# Mutating a minibinder against a class A beta-lactamase domain protein

The target was a beta-lactamase class A catalytic domain-containing protein from Streptomycetaceae.

Target sequence: MAVLALTSTVSCQVTGKEAVAAEDSGKPPLASAFSRAVPSPSPSSPSAAPSPMDTGDTVVKALEALPDGSGSYTIAVEDLDGQDSVVYGADAGGYDTASIVKVDILAALLLQAQDRGTSLTAEHKRLASVMIRSSDNAAADALWQTIGGAQGLDAANERLGLTATVAGGSGHWGLTQTTATDQLVLLEAVFGGESLLTSRSRDYVQSLMTDVVAGQRWGISAAAGAESAVALKNGWLPRTATGLWDVNSIGRITYEGHTLLVAVLSDGQSSQQAGINLVEQVATTAVKALVNTP

Starting minibinder: MKQDVTVTFLFRKDGSDGTARRTFFGFDESDPDALARVRDEVLALMERNGMTPAIPQATVEIPDHPQDTRRRRLPL

Structure prediction before any mutation:
Amino acid sequence: MAVLALTSTVSCQVTGKEAVAAEDSGKPPLASAFSRAVPSPSPSSPSAAPSPMDTGDTVVKALEALPDGSGSYTIAVEDLDGQDSVVYGADAGGYDTASIVKVDILAALLLQAQDRGTSLTAEHKRLASVMIRSSDNAAADALWQTIGGAQGLDAANERLGLTATVAGGSGHWGLTQTTATDQLVLLEAVFGGESLLTSRSRDYVQSLMTDVVAGQRWGISAAAGAESAVALKNGWLPRTATGLWDVNSIGRITYEGHTLLVAVLSDGQSSQQAGINLVEQVATTAVKALVNTP
Amino acid sequence: MKQDVTVTFLFRKDGSDGTARRTFFGFDESDPDALARVRDEVLALMERNGMTPAIPQATVEIPDHPQDTRRRRLPL
């Protein structure tokens, strides 16, 4: 193995041309150049040159074949039982969470209770249930306050490894900025076997995400097999200034015997339905490509 | 082919939890010992800094294509 310049800040720059740069300082792509207020560049290349076959290449080729749209999206997809995962799209620019932040709020609440050696109170369980199952905003307001608002969410996310997620200011939890990479990290914490969340906490979050009301089961569920157990949380937000929409869907599905974590984030969509259609198309395309990689 | 990879791990130090990201140079995915070497380097780094794993797993991000990154789970 070559020389390891492993300092996170200054020194890392002893070897390799690029590695000497300050690229590791501050993790520049955390909330990178992509703006959520304007359309981001789409992946418009007609086709990339072929590369050695692997899961990433298969997924990228399938997604690049989709028609260009006016907005931006990013997707993270992972086979939970294997080691294959991929993130594709304009991820570094960051996206408004809208209501998908409610999963992160619940994770923060549970982590804080674990720190105190307690379980959630009956009232907090009631609020968490309606917040996740029905996407109840008043419950989210209450639990946001309980976790300590933006500061509480950011502290939990630092511990959970969501290094590119920044809580919304002034009480606007739905304007929390995130990436599909970070949503995958959150989903790993909720659905994976290695987590700061206890198995009891993980089971609780999973049970609520499996019991989302019928009108909110669109999105990544479109990629699921007919017999799939689907656990999800969706979010959408019309942006008054532009008339364009943020549309997000995250969770766990089953497809052809694979258990998959999927996070699709999008912005700049012409309508809520257009965003839903994009999210479902992207999820379906990526899931099929991931599972069918040789 | 050798490349730079980013490793993310969750750590505990002095009763507090944190996340660290580090670049490892010269990773050769075709070498069957490459992940074991990264694991050993992460564990050594943690020991030198008074850290322990907060969870027994790290994530290795391996650049693959201009528009995608593969992620590998690395038991610690």

All structures and binding outcomes here are predictions from modelled interfaces, not measurements.

## R22N

The first mutation replaced R22, on the binder's second strand, which had no consistent contact with the target. The design scored above the start, and R22N was carried forward in the parent sequence.

The binder shifted, and N22 only grazed target F34 and S35. Such light contact hardly explains the gain, which may have come from removing a long, positively charged side chain.

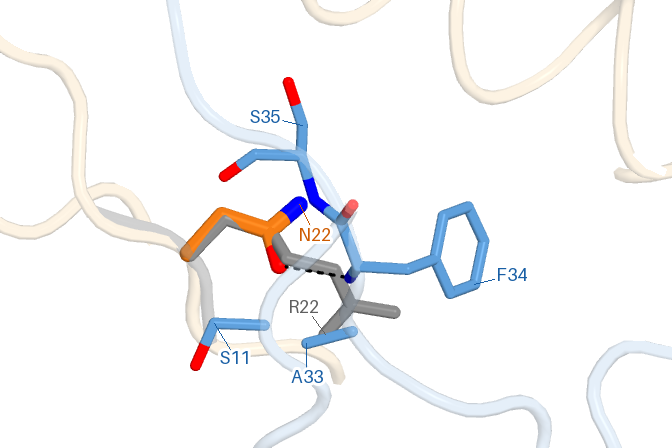
R22N near target S11, A33, F34 and S35, with the old binder overlaid on the new pose, the old side chain gray, the new one orange and target residues blue. Dashes in these pictures mark polar contacts in a single prediction; the text counts only contacts that most of the models share.

## K2L

K2 lay in a loop at the binder's N-terminus, without a regular partner on the target. Leucine left computed binding about the same, so the parent sequence stayed. L2 found no partner either, although binder F25 came to rest against target A31.

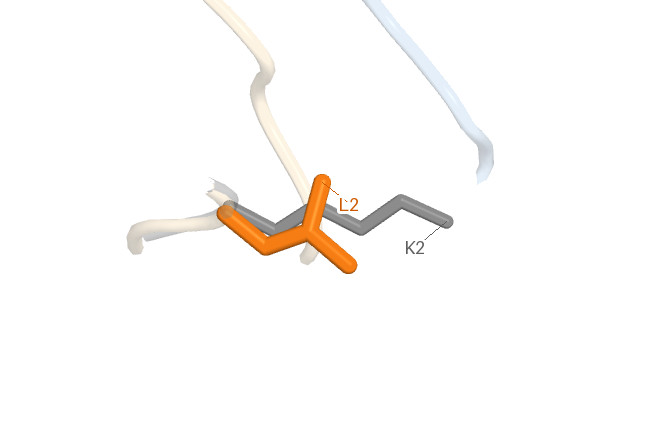
K2L, with the old binder overlaid on the new pose and no target residue near enough to draw.

## L45Y

In the binder's helix, L45 leaned against target F34. Changing it to tyrosine was predicted to improve binding, and L45Y joined R22N in the parent sequence.

Y45 still met F34. As the pose adjusted, binder F24 also reached that ring, and binder R71 formed a salt bridge with target E78. A larger aromatic side chain may have favored this arrangement, though the benefit could have been indirect.

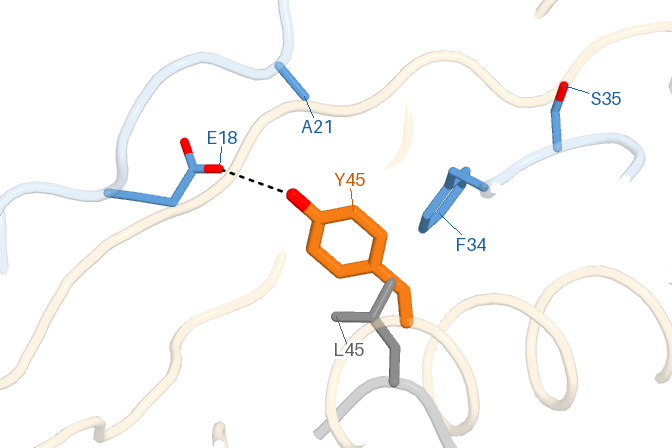
L45Y beside target E18, A21, F34 and S35.

## D68L

D68, on the binder's fourth strand, held its negatively charged side chain against target V60 and Y88. With leucine there, the design ranked far better, and D68L became part of the parent sequence.

L68 nestled among target G56, V59, V60, V86 and Y88. Burying a carboxylate against such a nonpolar patch strips away water with little in return, whereas leucine benefits from burial. That probably accounts for much of the gain. Binder H65 also settled against target V60, while the contacts that binder F24 and R71 had gained with L45Y disappeared.

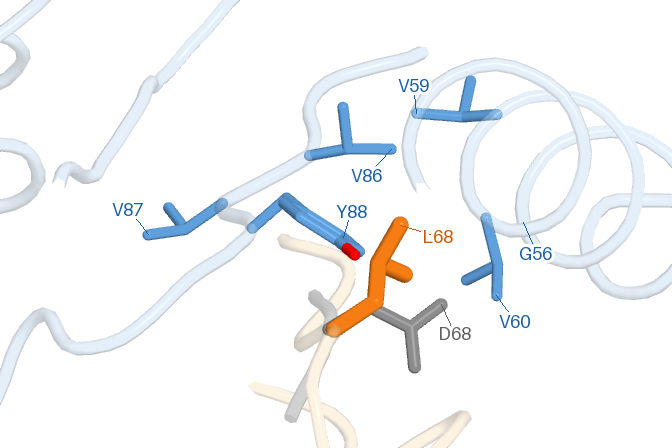
D68L among target G56, V59, V60, V86, V87 and Y88.

## N22I

Binder N22, which by now brushed target C12 and Q13, was changed to isoleucine. The design scored about level with the parent sequence and was not kept. I22 made no lasting contact, leaving its hydrophobic side chain little to offer the interface. Elsewhere, binder R72 moved against target Q83.

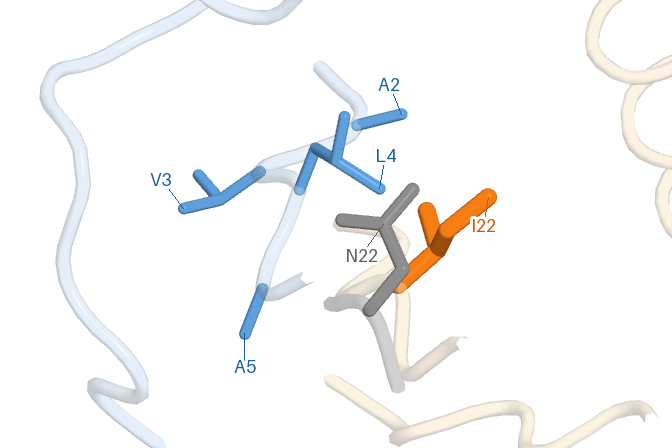
N22I near target A2, V3, L4 and A5, with the old binder overlaid on the new pose.

## P75V

P75 sat near the end of the binder's fourth strand and did not reliably touch the target. Valine was predicted to be tolerated, without an advantage, and the proline stayed. V75 was just as unengaged, suggesting that the interface depended on neither side chain.

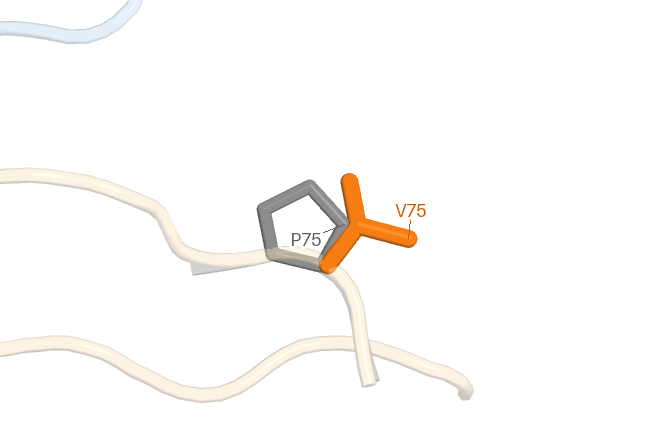
P75V, with the old binder superimposed on the new pose and no target residue within drawing distance.

## N22L

This design put leucine in place of binder N22, with its faint contacts to target C12 and Q13. Computed binding hardly moved, and asparagine was retained.

L22 did lie against target V10 and C12, to no evident benefit. Asparagine, isoleucine and leucine all ranked alike, which fits the idea that losing arginine mattered more than what replaced it.

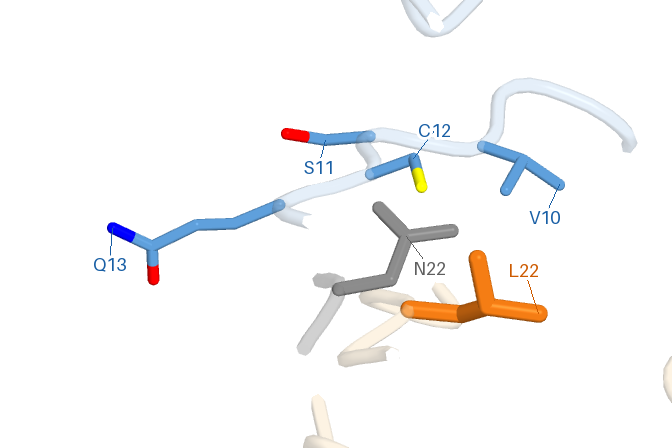
N22L alongside target V10, S11, C12 and Q13.

## H65E

H65, on the binder's third strand, rested on target V60. Mutating it to glutamate was predicted to impair binding, so the parent sequence kept histidine.

E65 placed a negative charge close to target E64, and repulsion is a likely cause. Binder L68 also lost its contacts with target V59 and V86, and binder Q67 lost a hydrogen bond to target Y88. New contacts from binder Y45, Q67 and R70 to target S32, G89 and G56, respectively, apparently did not compensate.

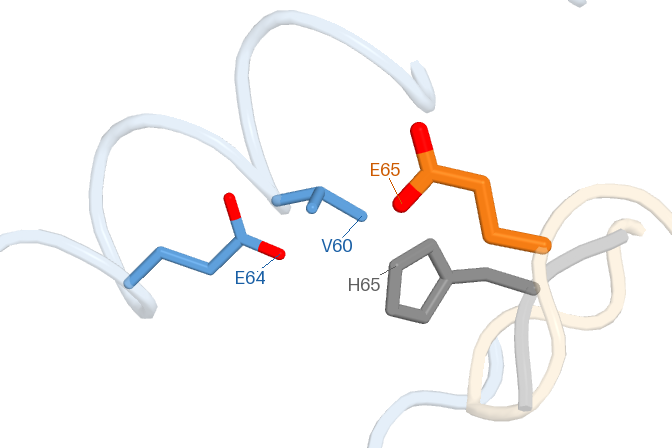
H65E with target V60 and E64.

## E41S

E41, in the binder's helix, had no stable contact with the target. A serine there ranked about the same as the parent sequence and was set aside. S41 also made no dependable contact, so the charge at this position seemed to matter little.

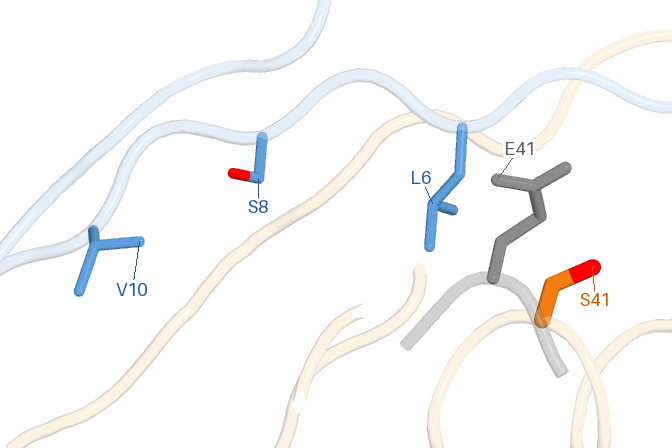
E41S with target L6, S8 and V10.

## R73E

On the binder's fourth strand, R73 formed a salt bridge with target E78 and a hydrogen bond to the backbone of target G82. When glutamate reversed its charge, computed binding went down, and the mutation was dropped.

E73 lost both interactions and merely skimmed target Q83. Glutamate can neither pair with another negative charge nor donate a hydrogen bond as arginine does, which probably explains the decline. A new contact between binder Q57 and target E194 did not make up for it.

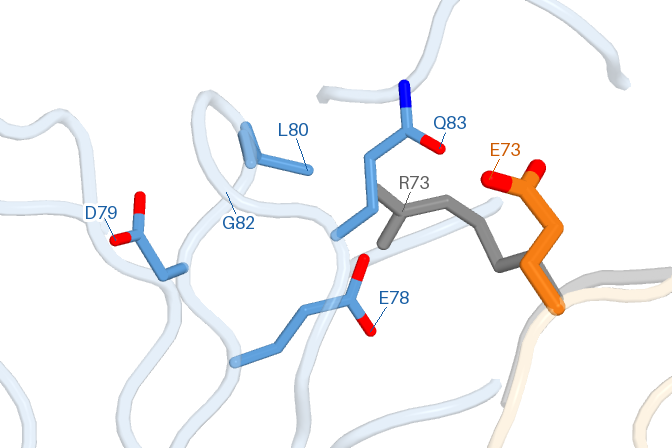
R73E near target E78, D79, L80, G82 and Q83.

## I55N

I55, in a binder loop, lay against the target loop residues E194 and S195. The asparagine design scored below the parent sequence, so isoleucine remained.

N55 exchanged that packing for a hydrogen bond to the backbone of target E194, while binder F11 reached target C12. A hydrogen bond often gains little when both partners could otherwise bond to water, and isoleucine's nonpolar surface was probably worth more here.

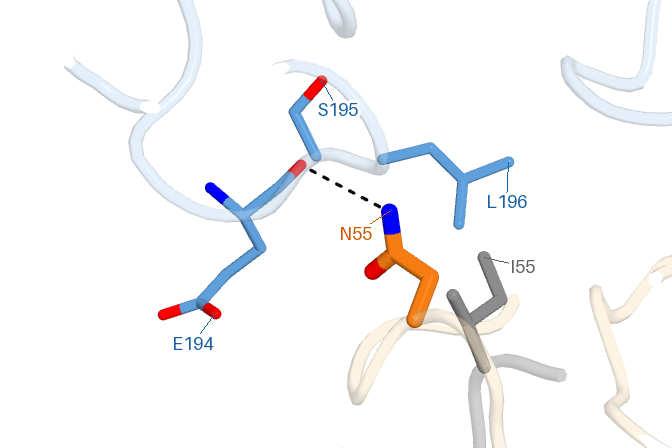
I55N beside target E194, S195 and L196.

## R21T

R21, on the binder's second strand, pressed against target T163. Shortening it to threonine was predicted to be neutral, and the change was not adopted. T21 made only glancing contact with target Q13 and T163, implying that arginine's closer fit had contributed little.

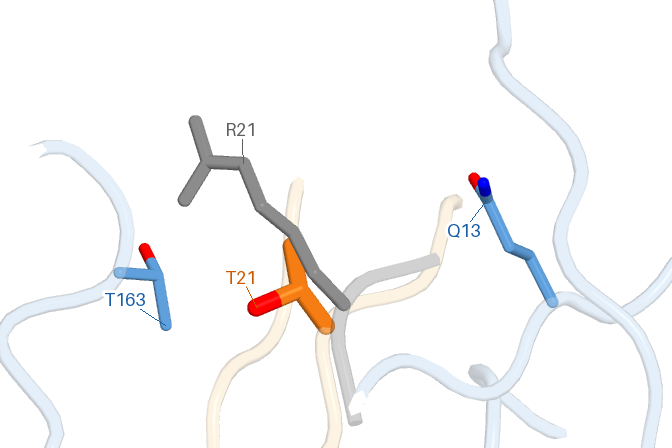
R21T with target Q13 and T163.

## Y45F

Binder Y45 no longer had a consistent target contact in the parent sequence. Removing its hydroxyl by mutation to phenylalanine left the ranking essentially unchanged, and tyrosine was kept.

F45 touched target V10. The hydroxyl appeared dispensable, consistent with the ring being the useful part of L45Y, although this position's changing partners leave the mechanism uncertain.

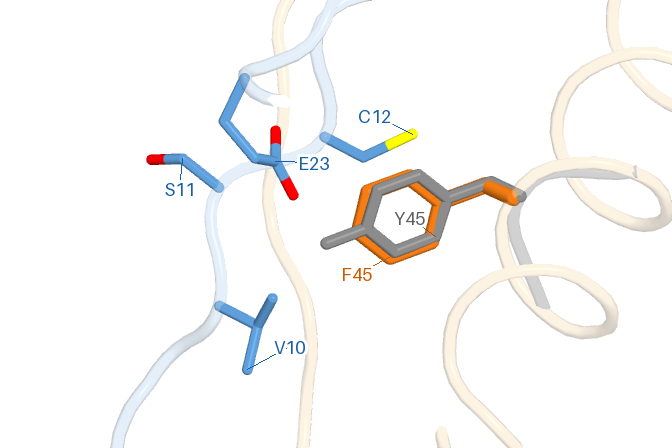
Y45F near target V10, S11, C12 and E23, with the old binder overlaid on the new pose.

## T69V

T69, on the binder's fourth strand, shared a backbone hydrogen bond with V87 on a target strand. The valine design scored on a par with the parent sequence and went no further. V69 preserved the bond, as might be expected for a main-chain interaction and two similarly shaped residues that both suit strands.

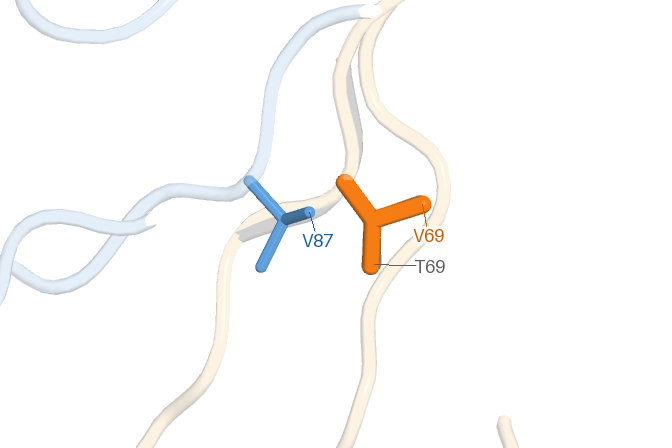
T69V next to target V87, with the old binder superimposed on the new pose.

## E41Y

Binder E41, still without a regular target partner, was next replaced by tyrosine. This was predicted to neither improve nor impair binding, and the parent sequence stood. The large ring engaged the target no more reliably than serine had, again suggesting a position of little importance to the interface.

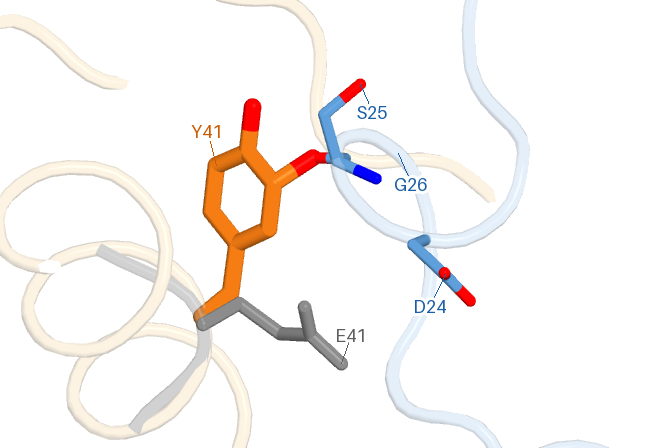
E41Y near target D24, S25 and G26, with the old binder overlaid on the new pose.

## A20G

A20, on the binder's second strand, made no persistent contact with the target. Computed binding held steady when it became glycine, and the mutation was not carried forward. G20 formed no firm contact either, so the missing methyl group probably had no interface role.

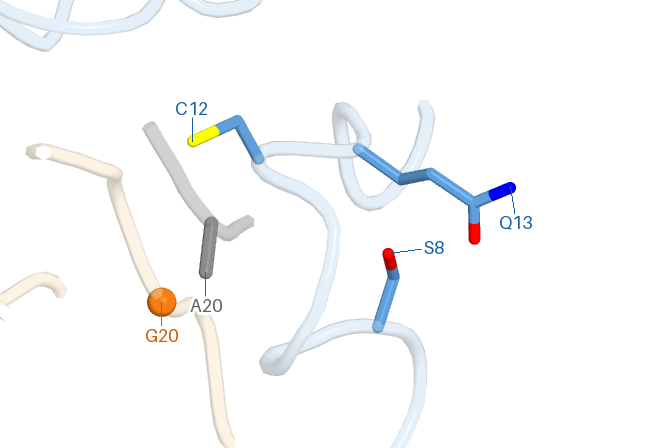
A20G with target S8, C12 and Q13.

## T23K

Further along that binder strand, T23 also lacked a consistent target partner. With lysine in its place, the design ranked alongside the parent sequence, which was retained.

K23 made a backbone-to-backbone hydrogen bond with target F34, and binder E29 met target P52. Neither contact used the lysine side chain, and both may simply have reflected a shifted pose.

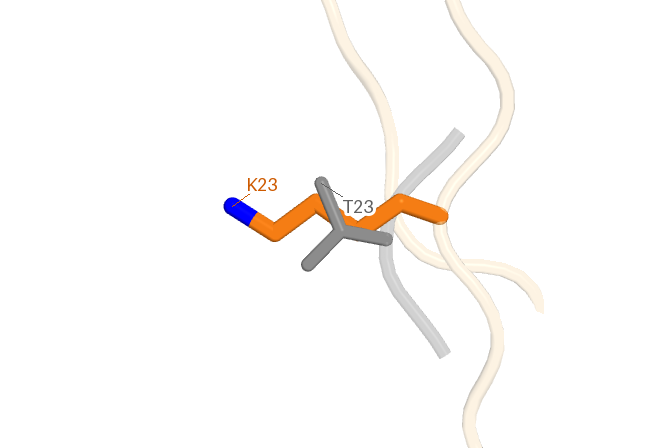
T23K, with no target residue near enough to draw.

## R22N, L45Y and D68L together

The best design overall carried R22N, L45Y and D68L. It ranked far better than the start, and its interface was predicted with confidence.

Final sequence: MKQDVTVTFLFRKDGSDGTARNTFFGFDESDPDALARVRDEVLAYMERNGMTPAIPQATVEIPDHPQLTRRRRLPL

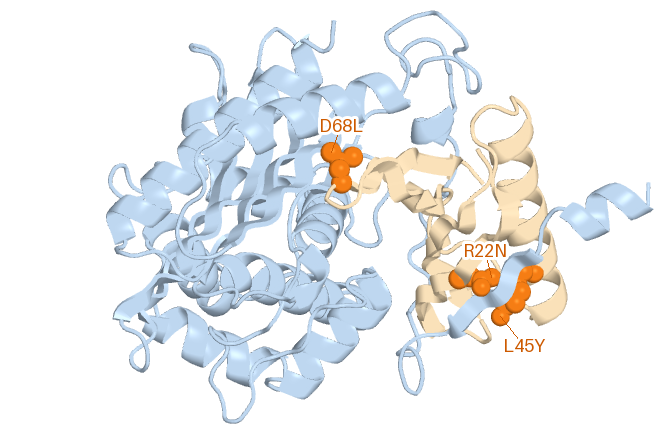
The whole final complex, with the target pale blue, the binder pale orange and the side chains changed by R22N, L45Y and D68L as orange spheres.

## What this target wants from a binder

The predictions favor a binder that lays its fourth strand along the target's strand, with backbone hydrogen bonds from binder Q67, T69 and R71 to target G89, V87 and S85. On that framework, position 68 is best given a hydrophobic side chain such as leucine, to cover the patch around target V59, V60, V86 and Y88. Position 73 favors arginine facing target E78, while position 69 accepts either threonine or valine.

Beyond that strand, the models prefer isoleucine over asparagine at binder position 55, against target E194 and S195, and histidine over glutamate at 65, beside target V60 and E64. The final interface also included salt bridges from binder D17 to target R159 and from binder R71 to target E188, as well as binder L10 against target L160 and binder T19 against target G161 and T163. Those binder positions were never mutated, so their importance is untested.

An aromatic residue at binder position 45 and a smaller, uncharged replacement for arginine at 22 also look favorable, although the contacts explain neither well. The pose moved with every mutation, and contacts with the target's N-terminal stretch came and went, making them a poor basis for design. Above all, the predictions argue against acidic side chains at binder positions 65, 68 and 73, and against giving up nonpolar packing at 55.